# Tuning a minibinder against a Flavobacteriaceae glycosyltransferase-like domain

The target, a glycosyltransferase subfamily 4-like N-terminal domain-containing protein from Flavobacteriaceae: MKKLLYITNGINGSGGLERVLSIKASLLATNFNYQVHILVLNNAHKEPFYEFSDKIKFHSINVNGNPIFYFLQYKKGIKNILKKIQPNIISVCDDGLKGMLFPMLE

The starting binder, 81 residues long: MIIINEKLLGHSEEDGELIIKEILTFYYIDDEEPKGPFIKDGENVRVLSSEILSDKTVRITSRVRPTPEALVKYLRQVFDN

Structure prediction before any mutation:
Amino acid sequence: MKKLLYITNGINGSGGLERVLSIKASLLATNFNYQVHILVLNNAHKEPFYEFSDKIKFHSINVNGNPIFYFLQYKKGIKNILKKIQPNIISVCDDGLKGMLFPMLE
Amino acid sequence: MIIINEKLLGHSEEDGELIIKEILTFYYIDDEEPKGPFIKDGENVRVLSSEILSDKTVRITSRVRPTPEALVKYLRQVFDN
Repeated sequence: MKKLLYITNGINGSGGLERVLSIKASLLATNFNYQVHILVLNNAHKEPFYEFSDKIKFHSINVNGNPIFYFLQYKKGIKNILKKIQPNIISVCDDGLKGMLFPMLE
Repeated sequence: MIIINEKLLGHSEEDGELIIKEILTFYYIDDEEPKGPFIKDGENVRVLSSEILSDKTVRITSRVRPTPEALVKYLRQVFDN
């Protein structure tokens, strides 16, 4: 079973990104035989606006507003989550800035 | 391992189905990992178009239908609230 990790800021919003993610991640978890994980920041998965499948596993990294501490906390949190999950596929669901940081983390 | 970015260009909903337009950018590809989009043609998904924009970037339009289980759960939430 392939392990898929979505990385996003949160899933509590009512925007298009959250709507699309709720359907795609749920479909991948139920119909495509993926073990689906979703990583959010600061527990931004506690009150989702859209429905996510019960098969999806949620994770959270705590970060703060100071840019230097934010970067270090994010980098450390990502490293720990990758070690824990060992995903086959990582999809960054944002405007691309965080995705650019992944090559630097290796 | 594959690392990608999914950038949502737009979506619409018609008759309980979602049309998704997105750009996938492949940041890192291990030779032994699956390549291409996560969602592919199937009972609940039809890829309407895909366009290679560069050696690492693909634009994809797909039609996605919820599973019967997800639809039942959604309807229960609507009626139970």

The site combines a target strand, I89 to C93, with a helical surface running from G16 to L28. The binder's first strand pairs with the target strand through backbone hydrogen bonds, while side chains from its first two strands reach the helix. All structures and outcomes here are computed, and none has been measured.

Each mutant is compared with the parent sequence, meaning the best design so far. Substitutions are always in the binder, and target residues are identified as such.

## The binder's first two strands

The first mutant is I2→V, at a residue whose backbone hydrogen-bonds to target N88 and I90. The prediction is no gain and no loss, so the parent stays. Valine keeps both bonds, as one might expect when a contact uses the backbone and both side chains suit a strand.

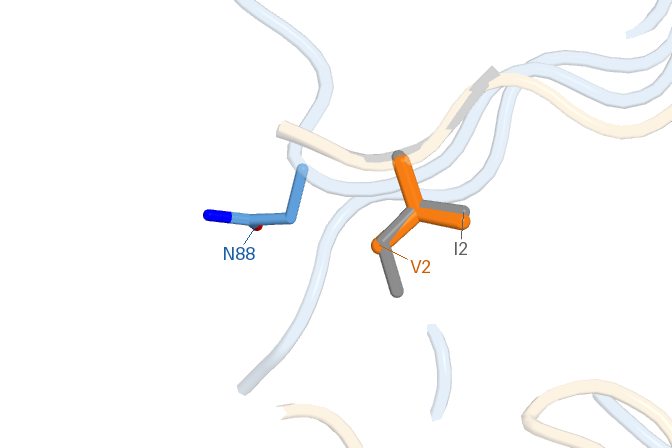
I2→V beside target N88, with the old side chain gray, the new one orange and the target's residues blue. Each close-up shows one of several predicted models, with close polar atoms joined by dashes; the text follows the consensus of the predictions, so the two can differ.

Next come L8→Y and K56→N together. L8 rests against target G16, L17 and V20, while K56 lies in a loop with no lasting target contact. The pair presumably makes the binder superior to the parent, and both are carried forward. Y8 touches the same three residues, N56 stays clear, and binder H11 now meets target R19. A broad ring may cover the surface around the glycine well, but neither substitution is tested alone.

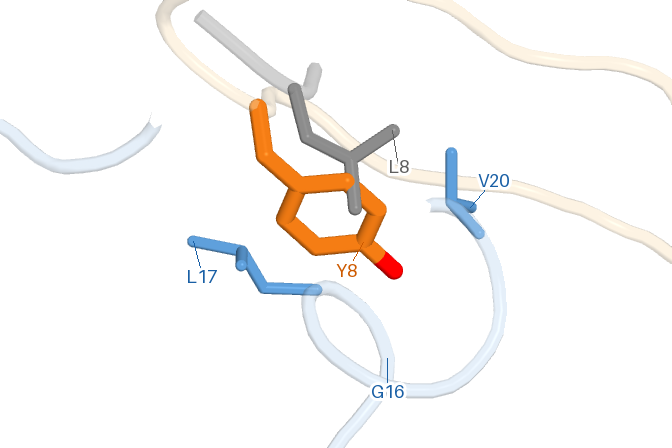
L8→Y with target G16, L17 and V20.

E22→L replaces a second-strand glutamate that forms a salt bridge with target K24. With this substitution, binding would probably be compromised, and the parent stays. Leucine finds no stable partner, and the binder shifts, losing contacts with target L27 and F32 while making others. The likely cost is the missing charge opposite the lysine.

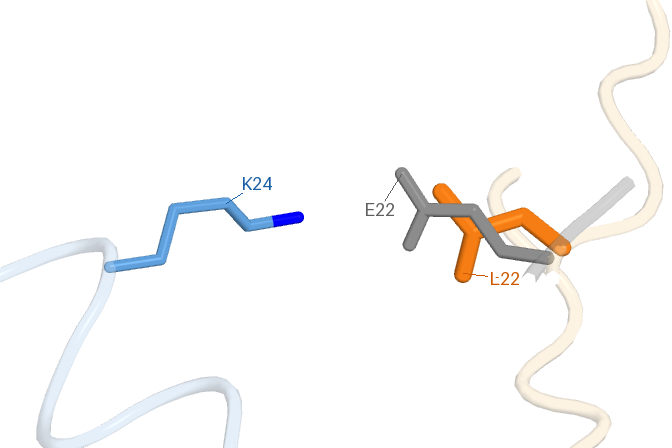
E22→L with target K24.

I20→F alters a residue lying against target V20 and K24. It is likely an improvement and joins the parent sequence. F20 touches only V20, but the binder repositions: its I4 reaches target I89, its E6 reaches C93 and its L18 reaches R19, while a few other contacts lapse. The benefit may come from this new seating more than from the ring's own contact.

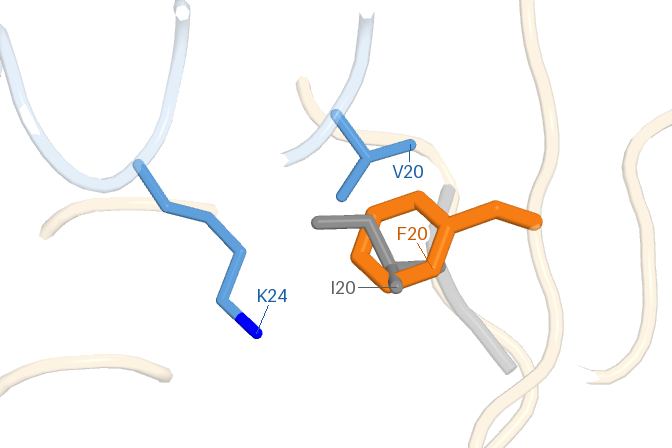
I20→F with target V20 and K24.

L18→R changes the leucine now resting on target R19. The predicted change in binding is a large decrease, and the mutant is discarded. The model cannot place this binder with confidence. Setting one arginine against another plausibly causes repulsion, and it also sacrifices a hydrophobic side chain.

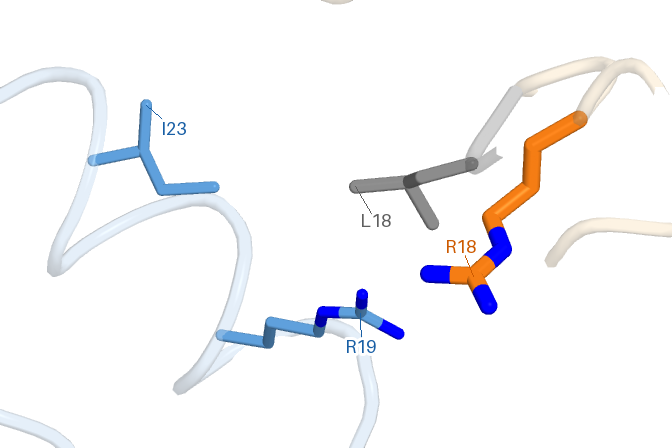
L18→R laid onto the parent's pose, with target R19 and I23.

## Along the strand pairing and its flank

I2→S and E6→Q arrive together. I2 makes a backbone bond to target I90. E6 forms a salt bridge with target K24, hydrogen-bonds to S91, pairs with the V92 backbone and touches C93. The computed call is unfavorable, so neither is kept. Strand pairing and the S91 bond survive, but neutral glutamine loses the salt bridge and the close packing. That suggests K24 favors acidic partners, although serine may share the blame.

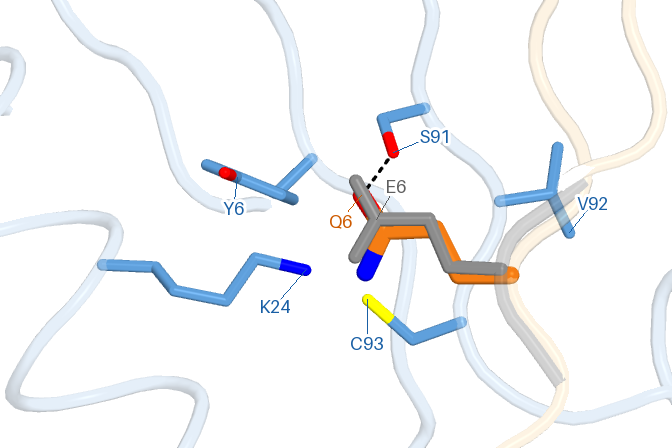
E6→Q with target Y6, K24, S91, V92 and C93.

The next mutant combines I4→A and D80→E. I4 touches target I89 and S91 and pairs with the I90 and V92 backbone, while D80 hydrogen-bonds to target Y34. This one is a drop, predicted to bind worse. Alanine preserves the pairing but no longer reaches I89, and E80 lies against target F32 and Y34 without the hydrogen bond. Either loss could matter.

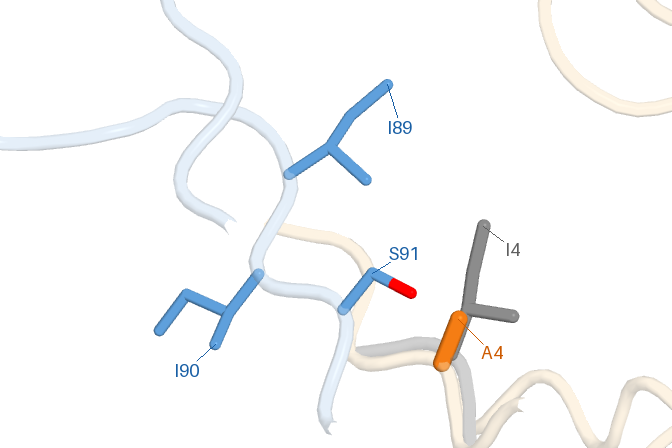
I4→A with target I89, I90 and S91.

F20→P replaces the ring that sits on target V20. This presumably leaves the binder far inferior to the parent, which stays. Proline still touches V20, but the pose moves, and binder I4, L71 and L75 lose contacts with target I89, L27 and K24, respectively. Proline lacks a backbone NH and probably distorts the second strand.

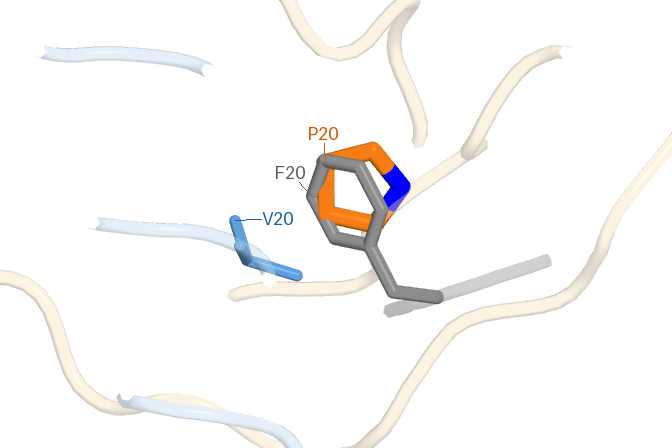
F20→P with target V20.

M1→D changes the first residue, which leans on target I90. Binding would probably be severely compromised, and the substitution is rejected. No reliable pose emerges. A carboxylate is a poor partner for isoleucine, so this end of the strand may need nonpolar cover.

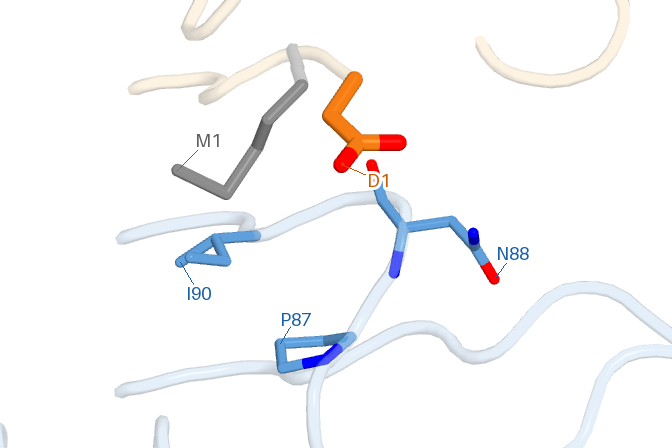
M1→D with target P87, N88 and I90.

H11→E alters a first-strand histidine that only grazes target G16. It is likely a step forward and enters the parent sequence. E11 forms a salt bridge with target R19, which appears to outweigh the packing lost by binder Y8, L18 and L71. A marginal position has acquired a complementary charge.

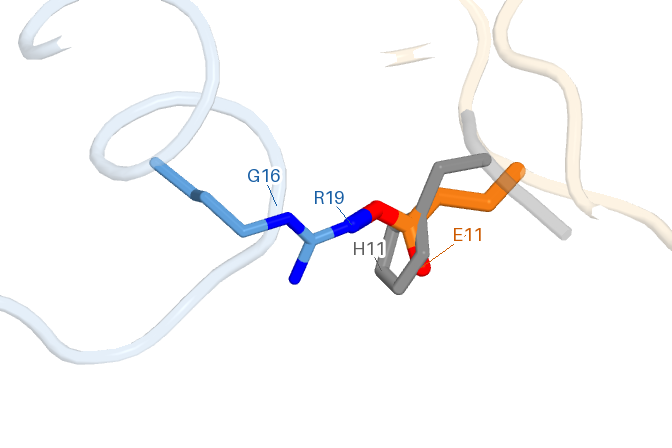
H11→E with target G16 and R19.

## The second strand, a loop and the binder's helix

Y28→L changes a second-strand tyrosine with no persistent target contact. The predicted change in binding is a large decrease, so tyrosine stays. Leucine makes no lasting contact either, and the interface does not explain the result. The ring may support the binder's own fold.

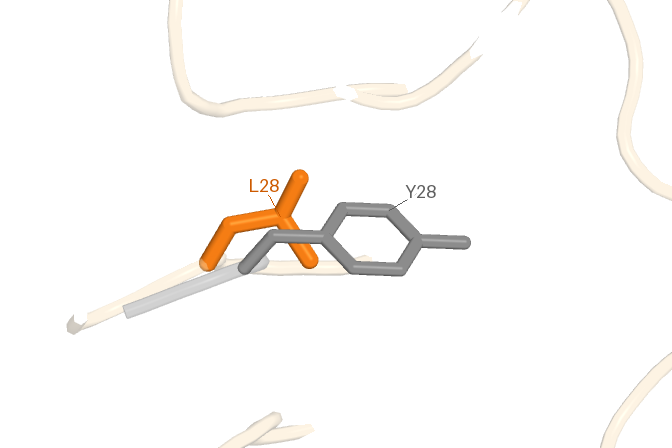
Y28→L, with no target residue close enough to be drawn.

P37→A affects a loop residue that also has no regular partner on the target. The computed verdict is strongly unfavorable, and proline is retained. The mutant has no trustworthy pose. Contacts offer no explanation, though proline's rigidity could help shape the loop.

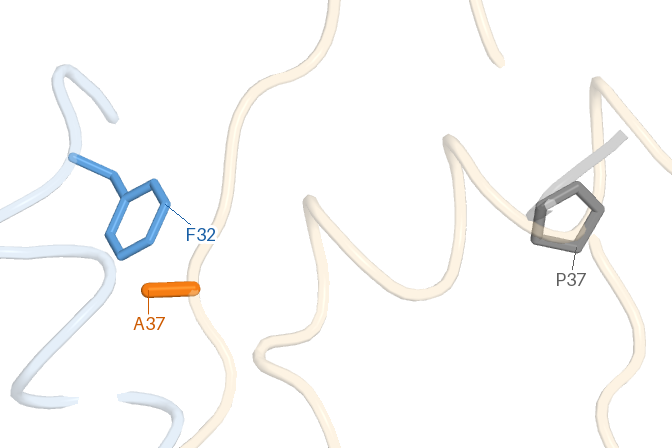
P37→A laid onto the parent's pose, with target F32.

Y74→F removes the hydroxyl from a helix residue that just brushes target K24. The variant is a drop, expected to bind far worse. Again the model finds no convincing placement. So faint a contact hardly accounts for this, and the hydroxyl may have a role within the binder.

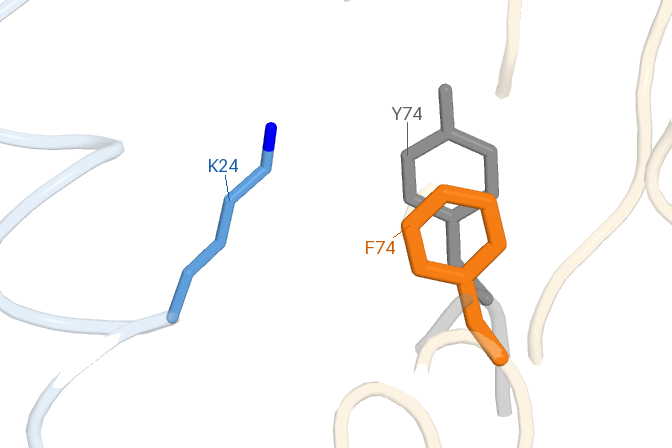
Y74→F with target K24.

## Facing the target's helix

E11→Y and F20→R replace the salt-bridge partner of target R19 and the ring on target V20. Together they presumably make the binder far inferior to the parent, and neither is kept. The binder's position becomes uncertain. The mutant removes an acid and puts a positive charge near target R19 and K24, both plausible costs that cannot be separated here.

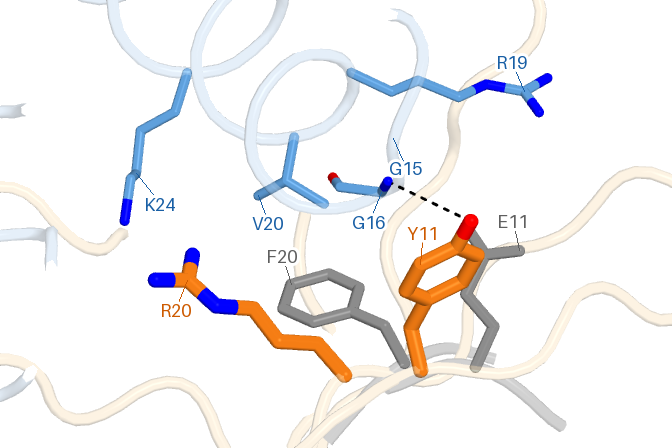
E11→Y and F20→R with target G15, G16, R19, V20 and K24.

V72→I enlarges a helix residue in contact with target L27. Binding would probably be about the same, so valine stays. Isoleucine touches the same leucine, and its extra carbon seems to be accommodated without adding anything useful.

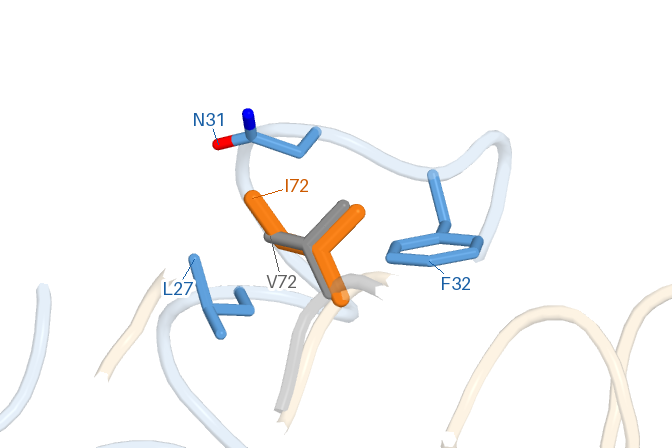
V72→I with target L27, N31 and F32.

## Where the binder's sheet and helix meet the site

I4→M is paired with L18→N. I4 sits against target I89 and S91 within the strand pairing, and L18 now only skims target R19. The combination is likely a major setback and is dropped. Methionine keeps the backbone bonds but misses I89, while asparagine grazes target R19 and I23. The pose shifts, and binder L71, V72 and L75 lose contacts with the target helix. Both mutants at position 4 lose I89, and both at position 18 give up a hydrophobic residue, but this pair cannot show which matters more.

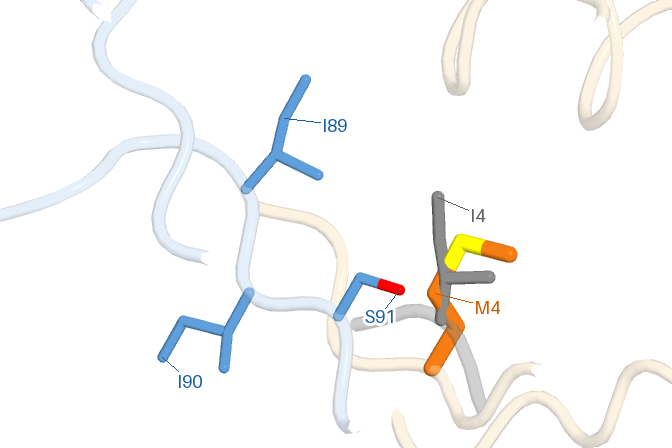
I4→M with target I89, I90 and S91.

F79→M changes a helix residue nestled among target L4, L28, Y34 and I89, with its backbone hydrogen-bonded to Y34. The predicted change in binding is a steep decrease, and phenylalanine remains. Methionine holds no stable contact, and the binder moves, with its L71 and V72 losing target I23 and L27. A flexible chain apparently cannot replace the ring in this hydrophobic pocket.

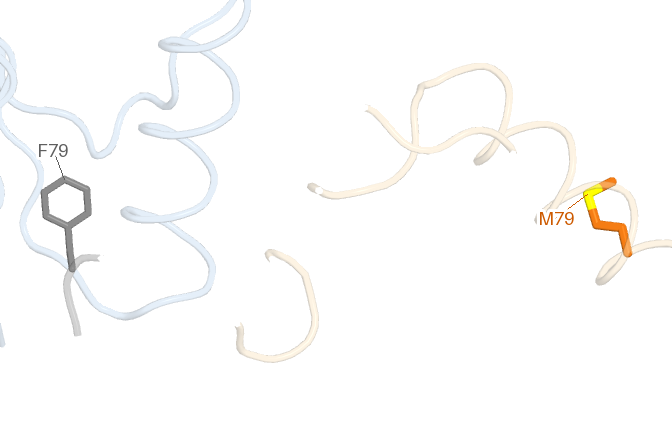
F79→M with the parent laid onto the new pose, and no target residue close enough to be drawn.

K7→W replaces a first-strand lysine in glancing contact with target D95. The computed call is unfavorable, so lysine is kept. Tryptophan finds no lasting partner, although nearby binder residues gain a few contacts. Losing a weak attraction to the aspartate might explain it, but the evidence is thin.

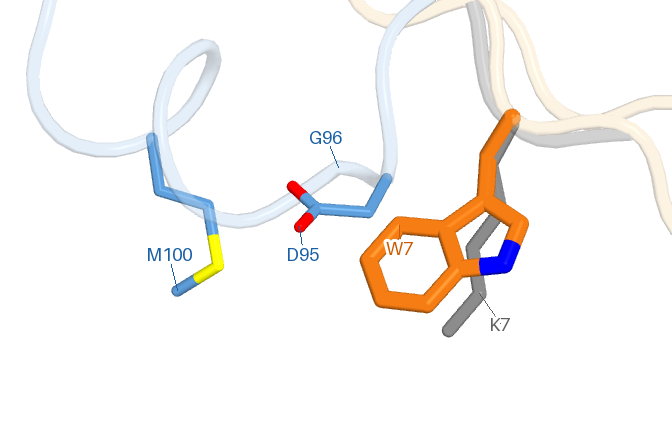
K7→W with target D95, G96 and M100.

L75→D changes a helix leucine lying across target K24, L27, L28 and F32. The variant is a drop, predicted to bind far worse. Aspartate makes no lasting contact, even with the lysine, and the pose shifts, costing binder M1, I4 and V72 their packing on target I90, I89 and L27. A charge probably cannot be buried in this largely nonpolar patch.

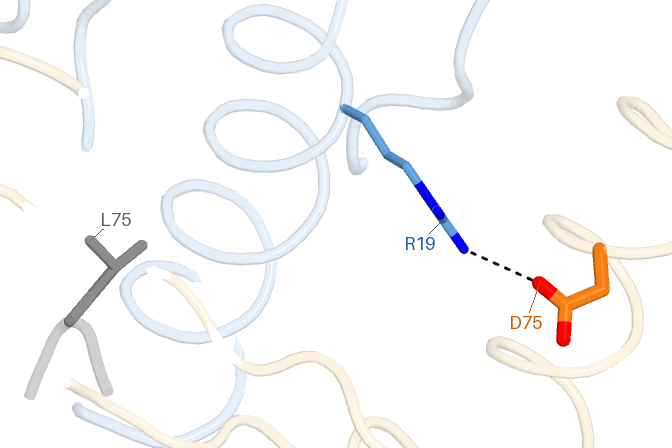
L75→D with the parent laid onto the new pose, and target R19.

## What the target wants

The best design carries L8→Y, H11→E, I20→F and K56→N. It is predicted to bind far better than the start, with a confidently modelled interface.

Its sequence: MIIINEKYLGESEEDGELIFKEILTFYYIDDEEPKGPFIKDGENVRVLSSEILSDNTVRITSRVRPTPEALVKYLRQVFDN

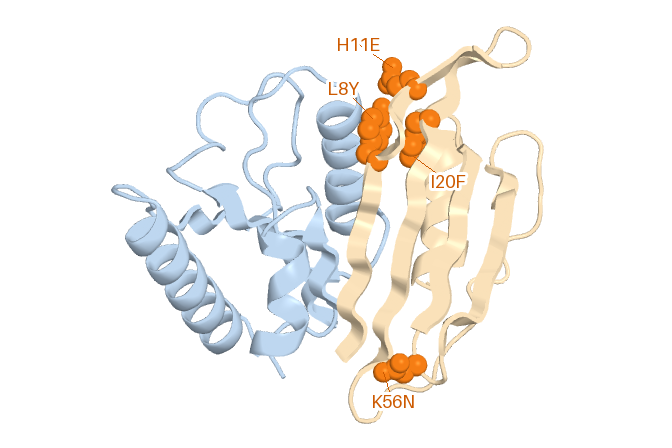
The final complex, with the target pale blue, the binder pale orange and the side chains that differ from the start as orange spheres.

The predictions favor a binder strand paired with the target backbone from N88 to V92, with nonpolar M1 over target I90 and I4 reaching target I89. Along the target helix, they favor acids opposite the basic residues: binder E11 for R19, and binder E6 and E22 for K24. Binder F20 covers target V20, and Y8 covers target G16 and L17, though tyrosine's benefit is seen only alongside K56→N.

The binder's helix supplies a hydrophobic anchor, with L75 on target L27, L28 and F32, and F79 among target L4, L28, Y34 and I89. Positions 2 and 72 tolerate either valine or isoleucine.

The models disfavor acids on the nonpolar patches, arginine at position 18 beside target R19, proline at position 20 and loss of the acids facing target K24. They also favor keeping binder K7, Y28, P37 and Y74, even though these make little or no contact with the target.